Target, a bacterial MmcQ/YjbR family DNA-binding protein: MDRITVNPLTFADVCALAATLPSVEVGTSYGTPALKVRDKAFARLWEDGTTLVLKVPFAVRDHLLASAPATYFVTDHYLGYPAVLVRLGAANTEELTPLLEEAWRQVAPKRLLQEHERLHGDSKSQPG

Starting antibody Fv: VH: EVQLVESGGGLVQPGGSLRLSCAASEFISLKDIMSWVRQAPGKGLEWVSVIYGPRLTVYADSVKGRFTISRDSSKNTLYLQMNSLRAEDTAVYYCARGEMYNYYDYWGQGTLVTVSS VL: DIQMTQPPSPLFASVGDRVTITCRASQSINNRVAWYQQKPGKAPKLLIYKASNLQSGVPSRFSGSGSETEFTLTISSLQPDDFATYYCQQDYSPYVTFGQGTKVEIK

The two are predicted to dock like this:
Amino acid sequence: MDRITVNPLTFADVCALAATLPSVEVGTSYGTPALKVRDKAFARLWEDGTTLVLKVPFAVRDHLLASAPATYFVTDHYLGYPAVLVRLGAANTEELTPLLEEAWRQVAPKRLLQEHERLHGDSKSQPG
Amino acid sequence: EVQLVESGGGLVQPGGSLRLSCAASEFISLKDIMSWVRQAPGKGLEWVSVIYGPRLTVYADSVKGRFTISRDSSKNTLYLQMNSLRAEDTAVYYCARGEMYNYYDYWGQGTLVTVSS
Amino acid sequence: DIQMTQPPSPLFASVGDRVTITCRASQSINNRVAWYQQKPGKAPKLLIYKASNLQSGVPSRFSGSGSETEFTLTISSLQPDDFATYYCQQDYSPYVTFGQGTKVEIK
């Protein structure tokens, strides 16, 4: 599938990809736009305006860094945090959409997680 | 072709509330981006709010905390709840649709909101 | 907040003229610009999206160009129906902004 870099993504595109996640609001975190649930950020635009800071488990980050280093990276500042930096100019919607949901899961309250699973228990997404 | 029809405008005193509705003639996908855009008499277009999908909302600073955008997919309807209205909120309010972007290819005819003592 | 700046209104023109309307963004926004036409008492109508893509049903005399910070709407041969106000708009940010509009008036 060669559609991974068809159009450079913007933060507005990230908002559209996150649109089905419960209780997500756009706000600011450290002075830049961020996606939040209950005032907890799970994604934010880095100060350069083209990189997304995205919460991910360390194991997921390790996989992303190994499999797609042109898109995903980490700096020394973020090394100890469960986050990855995403070059939006190289990212694609098919890969980023599930990463946004995973990031949301890490900050969402338990009740929202349970409700999300109930409504999407028969999700079209399948483990593979 | 989608037709959008706004309603709920009228005359209201400062500090009052109004609820605007925007009915769509055809099903609006949850991937569609729905927005409110207003135009004060003799002025340009001013974006008010957008809802991505069913519930991801963004507001202009001038209305944040006072206005609430929402949608009801079962009724194919977009809403704008406007509280604590001020004279500067006087405008024609349009609802607008973008397919996957904020490029609005469908607009309603607008509904006039007048906030005056 | 990303500001979109259009030249002062009005812009005077005659039927048959090539008309060029400019729009400047306060920061680089890739090609994330739309252009709208609005006539008095009517809702805006989308003309151009992503800087240069012609919306379905819009006459081919309309074209858009530009990237980053400088954008242009061109009407190759102005028709009577084209006397209207034209707005540029960015969707690079979820905080959408419009230019203040450029009114094209008969000379």
């Amino acid at each position: 599938m060669d559609r991974i870099t068809v159009n450079p993504l913007t933060f507005a595109d990230v908002c559209a990809l996150a649109a089905t996640l419960p209780s997500v609001e756009v706000g600011t975190s450290y002075g830049t736009p961020a996606l939040k649930v209950r005032d907890k950020a799970f994604a934010r635009l880095w100060e350069d305006g083209t990189t997304l800071v995205l919460k991910v488990p360390f194991a997921v980050r390790d996989h992303l860094l190994a499999s797609a280093p042109a898109t995903y990276f980490v700096t020394d500042h973020y090394l100890g945090y469960p986050a990855v930096l995403v070059r939006l100019g190289a990212a694609n919607t098919e890969e980023l959409t599930p990463l946004l949901e995973e990031a949301w899961r890490q900050v969402a309250p338990k009740r929202l997680l349970q409700e999300h699973e109930r409504l999407h228990g028969d999700s079209k997404s399948q483990p593979g | 072709e989608v037709q959008l029809v706004e309603s709920g405008g009228g005359l209201v005193q400062p500090g009052g509330s109004l609820r605007l509705s925007c009915a769509a003639s055809e099903f609006i996908s949850l991937k569609d981006i729905m927005s409110w855009v207003r135009q004060a008499p003799g002025k340009g277009l001013e974006w008010v709010s957008v809802i991505y999908g069913p519930r991801l909302t963004v507001y202009a600073d001038s209305v944040k905390g006072r206005f609430t955008i929402s949608r009801d997919s079962s009724k194919n309807t977009l809403y704008l709840q406007m509280n604590s209205l001020r004279a500067e909120d006087t405008a024609v309010y349009y609802c607008a649709r973008g397919e996957m972007y904020n490029y609005y290819d469908y607009w309603g005819q607008g509904t006039l909101v007048t906030v005056s003592s | 907040d990303i500001q979109m700046t259009q030249p002062p209104s009005p812009l005077f023109a005659s039927v048959g003229d090539r008309v060029t309307i400019t729009c400047r963004a306060s920061q680089s926004i890739n090609n994330r610009v739309a252009w709208y036409q609005q006539k008095p008492g009517k809702a805006p109508k989308l003309l151009i999206y992503k800087a240069s893509n012609l919306q379905s049903g819009v006459p081919s005399r309309f074209s858009g160009s530009g990237s980053e910070t400088e954008f242009t709407l061109t009407i190759s041969s102005l028709q009577p129906d084209d006397f209207a106000t034209y707005y540029c708009q960015q969707d690079y940010s979820p905080y959408v902004t419009f230019g203040q509009g450029t009114k094209v008036e008969i000379k």

The site comprised a target helix (Phe11 to Ala19), the loops on either side of it and a strand carrying Val24, Glu25 and Val26. VH CDR-H2 lay across the helix and strand, while VL CDR-L1 and CDR-L3 covered the helix's beginning and reached Val26. All structures and binding effects here were computed, with no experimental measurements. Residues are numbered sequentially along each chain, rather than by an antibody scheme.

The first mutation, VH Tyr52→Phe, gave a much poorer predicted binder than the start. Both rings rested against Cys15 and Ala16 of the target helix, and small contact gains elsewhere did not rescue the design. Since only the hydroxyl was removed, it presumably mattered, although the contacts did not show how.

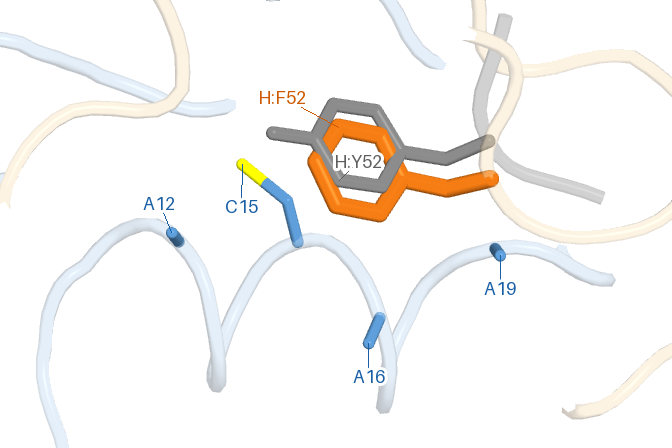
VH Tyr52→Phe beside target Cys15 and Ala16, with the old side chain gray, the new one orange and target residues blue. Here and below, any dashes link polar atoms that lie close in one sampled model; the discussion ignores those that don't recur across predictions.

VH Tyr52→Met was a poorer predicted binder than the start. Methionine also reached Cys15 and Ala16, so touching those residues was apparently not enough. The contacts left unexplained why this flexible chain cost less than phenylalanine.

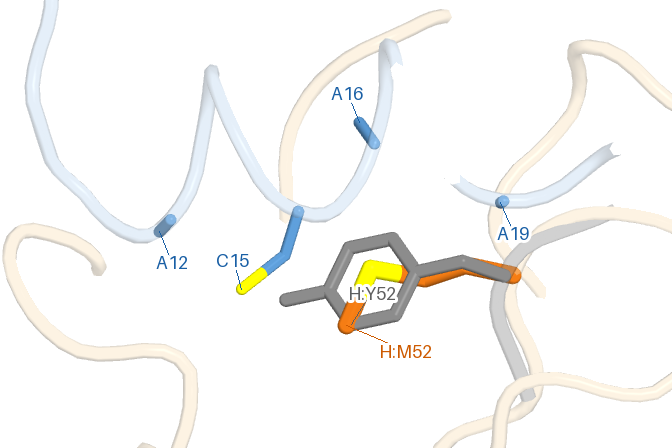
VH Tyr52→Met with target Ala12, Cys15, Ala16 and Ala19.

With VH Arg55→Phe, the Fv became a better predicted binder. Arginine had hydrogen-bonded to the backbone of target Thr20 and leaned on Pro22. Phenylalanine gave up that bond but lay along Thr20, Leu21 and Pro22, an uncharged stretch of loop that may have had little use for a long, charged side chain. This became the best design so far.

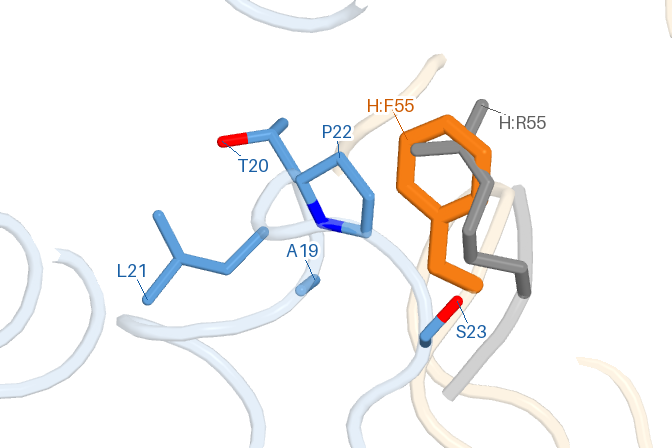
VH Arg55→Phe at the target loop around Thr20, Leu21 and Pro22.

Adding VH Thr57→Asn made a poorer predicted binder, so threonine stayed. Thr57 had formed a main-chain hydrogen bond with target Val26, whereas asparagine held no lasting contact. Beta-branched residues favor an extended backbone, so threonine probably helped align CDR-H2 with the target strand.

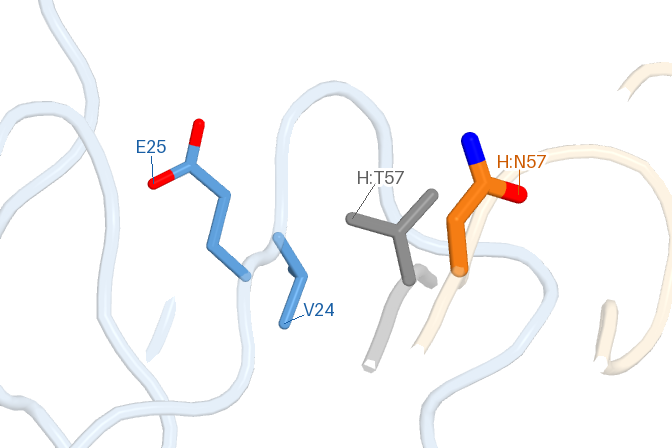
VH Thr57→Asn near target Val24 and Glu25.

VH Phe55→Ser/VL Asn30→Gln produced a better predicted binder than the Phe55 design. Serine traded the ring's surface contact for a hydrogen bond to the backbone of target Leu21, a natural job for a small hydroxyl beside a loop. In CDR-L1, Asn30 had only grazed target Pro8 and Thr10, while the longer glutamine settled against Pro8. VH Tyr59 also picked up target Glu25. Neither mutation could be credited alone, and both were carried forward as the best design so far.

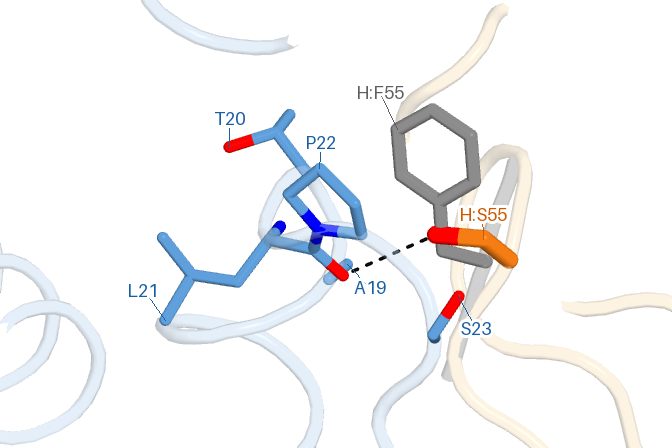
VH Phe55→Ser with target Ala19 through Ser23.

On that background, VH Tyr52→Ile was a much poorer predicted binder. Tyrosine had covered target Cys15, Ala16 and Ala19, but isoleucine reached only Ala19. The Ser55 bond to Leu21, the Thr57 bond to Val24 and the Tyr59 contact with Glu25 also disappeared, suggesting that Tyr52 helped seat the whole CDR.

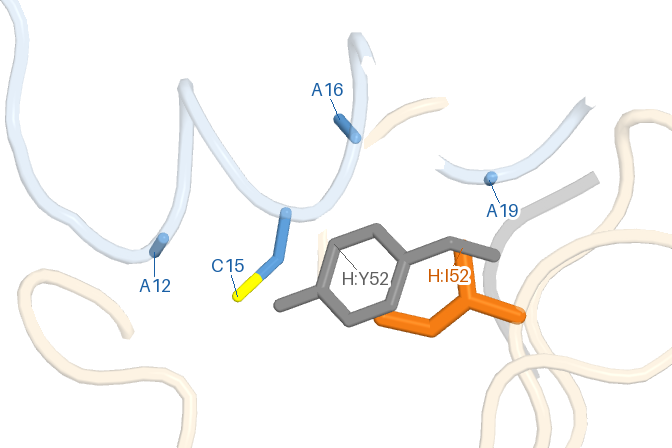
VH Tyr52→Ile against target Cys15, Ala16 and Ala19.

A much poorer predicted binder came from VH Tyr52→Leu/Thr57→Leu. The pair replaced both the ring on the helix and the threonine whose backbone bonded to target Val24 and Val26. The complex could not be modelled reliably, so the new contacts were unknown, though both positions had already been sensitive to single changes.

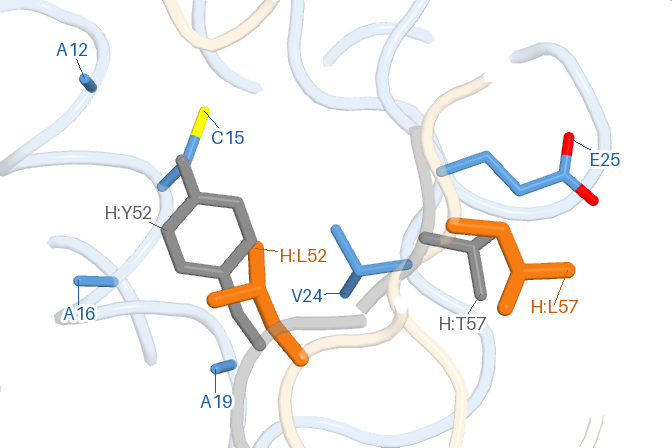
VH Tyr52→Leu/Thr57→Leu with target Cys15, Ala16, Ala19 and Val24.

VH Tyr52→Ile/Gly53→Lys also fell far below the best design so far as a predicted binder. Gly53 had just brushed target Ala19, and no dependable binding geometry emerged with lysine there. Ile52 had been very costly alone, so this said little about lysine itself.

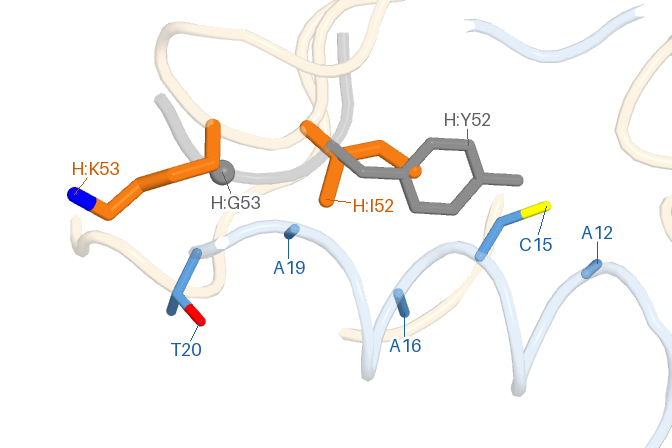
VH Tyr52→Ile/Gly53→Lys near target Ala16, Ala19 and Thr20.

Next came VH Leu56→Tyr/VL Tyr92→Trp, a much poorer predicted binder. Leu56 had occupied a hydrophobic patch of target Cys15, Ala18, Ala19 and Val24. Tyr92, in CDR-L3, had rested on target Thr10, bonded to it through its own backbone, and hydrogen-bonded to the Gly49 backbone. Either larger side chain might have crowded its site, but the variant's placement was too uncertain to tell.

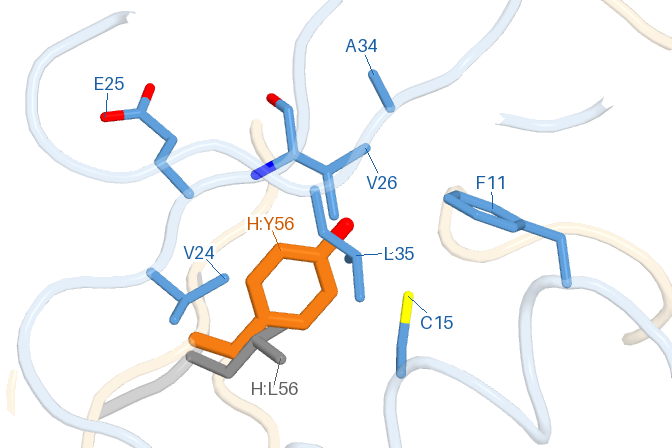
VH Leu56→Tyr, laid onto the earlier design's pose, among target Phe11, Cys15, Val24, Val26 and Leu35.

Combining VH Val58→Ile/VL Gln30→Leu yielded a poorer predicted binder. Each new residue kept its target partner, Ile58 on Val26 and Leu30 on Pro8. However, Ser55 lost its bond to Leu21, and Thr57 lost its bonds to Val24 and Val26. Extra bulk at 58 may have nudged CDR-H2 off the strand, although that mutation was not tested separately.

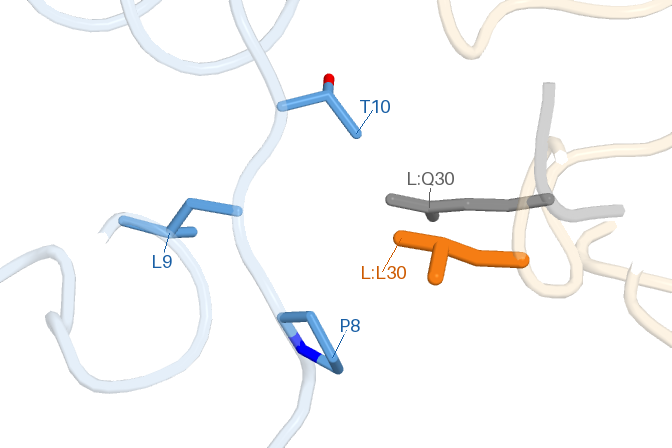
VL Gln30→Leu beside target Pro8, Leu9 and Thr10.

By itself, VH Gly53→Met resulted in a much poorer predicted binder. Like glycine, methionine only skimmed target Ala19. Ser55 gained hydrogen bonds to the Ala19 backbone, while Tyr52 lost touch with that residue. These shifts hardly explained so large a drop, but the CDR-H2 turn may have needed a backbone shape that glycine adopts most easily.

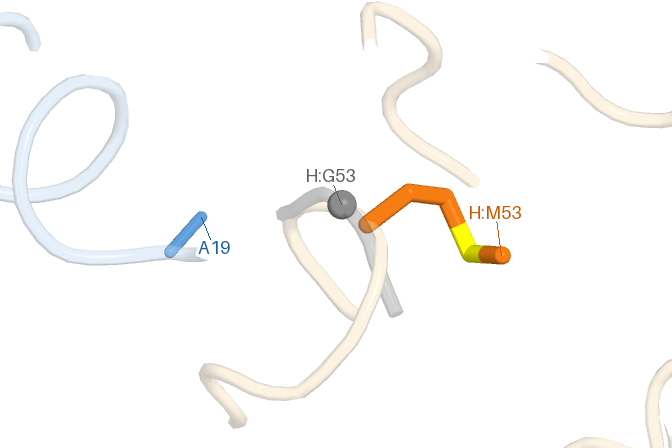
VH Gly53→Met next to target Ala19.

The design with VL Arg32→His/Tyr95→Val was a much poorer predicted binder too. Histidine still touched target Thr10 but lost arginine's salt bridge to Asp13, as expected of a shorter, mostly neutral side chain. Valine failed to maintain the contact that Tyr95 had made with target Val26. Either loss could have driven the result.

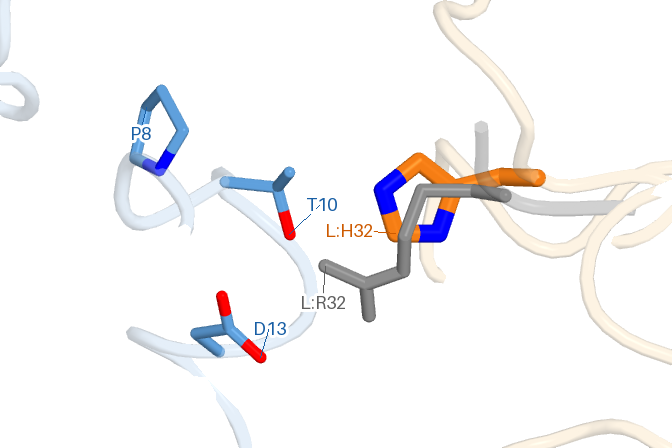
VL Arg32→His with target Pro8, Thr10 and Asp13.

VH Tyr52→Phe/VL Pro94→Glu left the Fv a much poorer predicted binder, and no trustworthy complex was obtained. Pro94 had nestled against target Phe11, Ala12 and Cys15, a nonpolar surface that would seem ill suited to a carboxylate. Still, removing the Tyr52 hydroxyl had already caused a large drop, so glutamate's share was unknown.

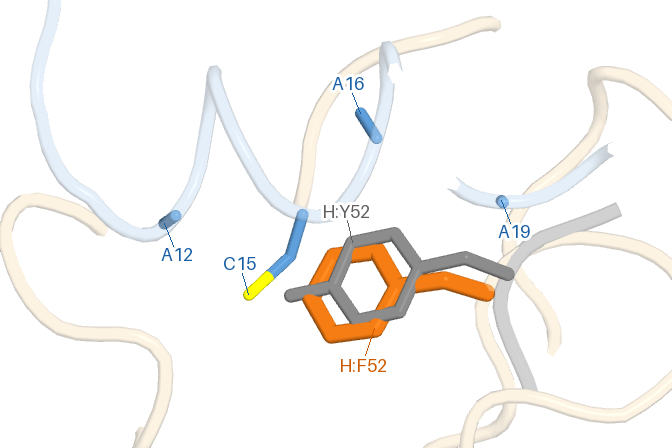
VH Tyr52→Phe by target Ala12, Cys15, Ala16 and Ala19.

For VH Gly53→Arg/VL Tyr92→Arg, the outcome was a much poorer predicted binder. The mutations replaced the glycine near target Ala19 and the tyrosine bridging Thr10 and Gly49, and the model found no convincing docking arrangement. This fitted a need for glycine at 53 without isolating either change.

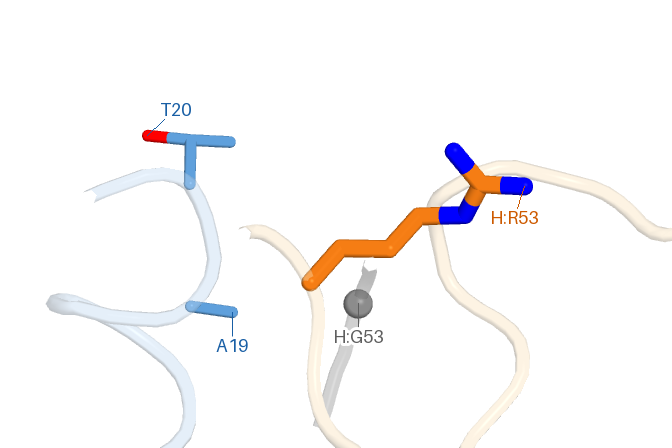
VH Gly53→Arg, laid onto the earlier design's pose, near target Ala19 and Thr20.

VH Leu56→Val/Asn102→Gln was a better predicted binder than the best design so far, and both mutations were kept. Valine released target Cys15 but retained Ala18, Ala19 and Val24. Its neighbor Ser55 gained a hydrogen bond to the Ala19 backbone and contact with Pro22, while Tyr52 lost Ala19 and VL Arg32 lost Thr10. The smaller side chain may have let CDR-H2 settle more snugly. Position 102, in CDR-H3, made no persistent target contact before or after, though an indirect contribution could not be excluded.

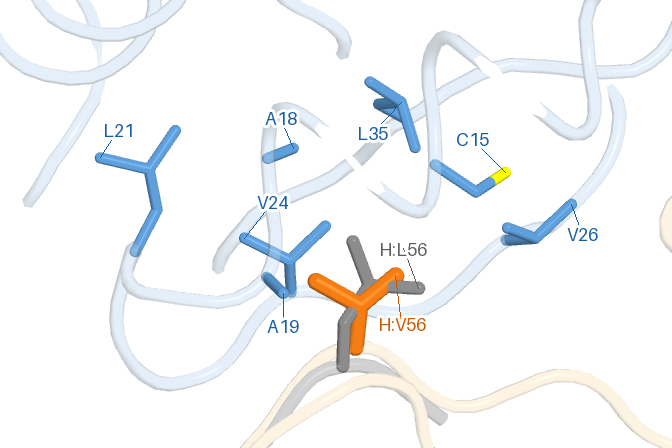
VH Leu56→Val among target Cys15, Ala18, Ala19 and Val24.

That last design was the best overall, a much better predicted binder than the start, with a confidently modelled interface. It carried VH Arg55→Ser/Leu56→Val/Asn102→Gln and VL Asn30→Gln.

Final Fv: VH: EVQLVESGGGLVQPGGSLRLSCAASEFISLKDIMSWVRQAPGKGLEWVSVIYGPSVTVYADSVKGRFTISRDSSKNTLYLQMNSLRAEDTAVYYCARGEMYQYYDYWGQGTLVTVSS VL: DIQMTQPPSPLFASVGDRVTITCRASQSIQNRVAWYQQKPGKAPKLLIYKASNLQSGVPSRFSGSGSETEFTLTISSLQPDDFATYYCQQDYSPYVTFGQGTKVEIK

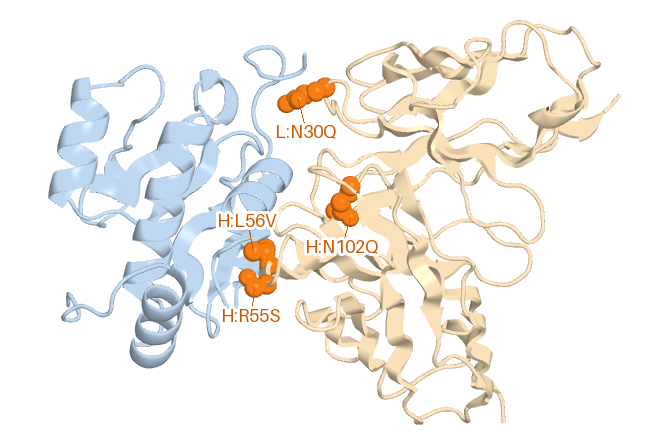
The final complex, with the target pale blue, the binder pale orange and side chains that differ from the start as orange spheres.

For this target, the predictions favored a CDR-H2 that fits closely to both helix and strand. That meant tyrosine at VH 52 over Cys15 and Ala16, glycine at 53, a small hydrogen-bonding serine at 55 facing the Ala19 and Leu21 backbone, and a compact valine at 56 on Ala18, Ala19 and Val24. Thr57 paired its backbone with Val24 and Val26, followed by Val58 on Val26 and Tyr59 on Glu25.

In VL, the favored design had Gln30 contacting and hydrogen-bonding to target Pro8, Asn31 bonding to Asn7, and a positive Arg32 opposite Asp13. Tyr92 sat on Thr10, Pro94 on the nonpolar start of the helix, and Tyr95 on Val26 and Pro33.

The predictions argued most directly against replacing VH Tyr52, even with phenylalanine, or changing Gly53 or Thr57. With less certainty, because these changes came in pairs, they also disfavored extra bulk at VH 56 and 58, losing the Asp13 salt bridge, replacing VL Tyr92 or Tyr95, and putting a charge at VL 94.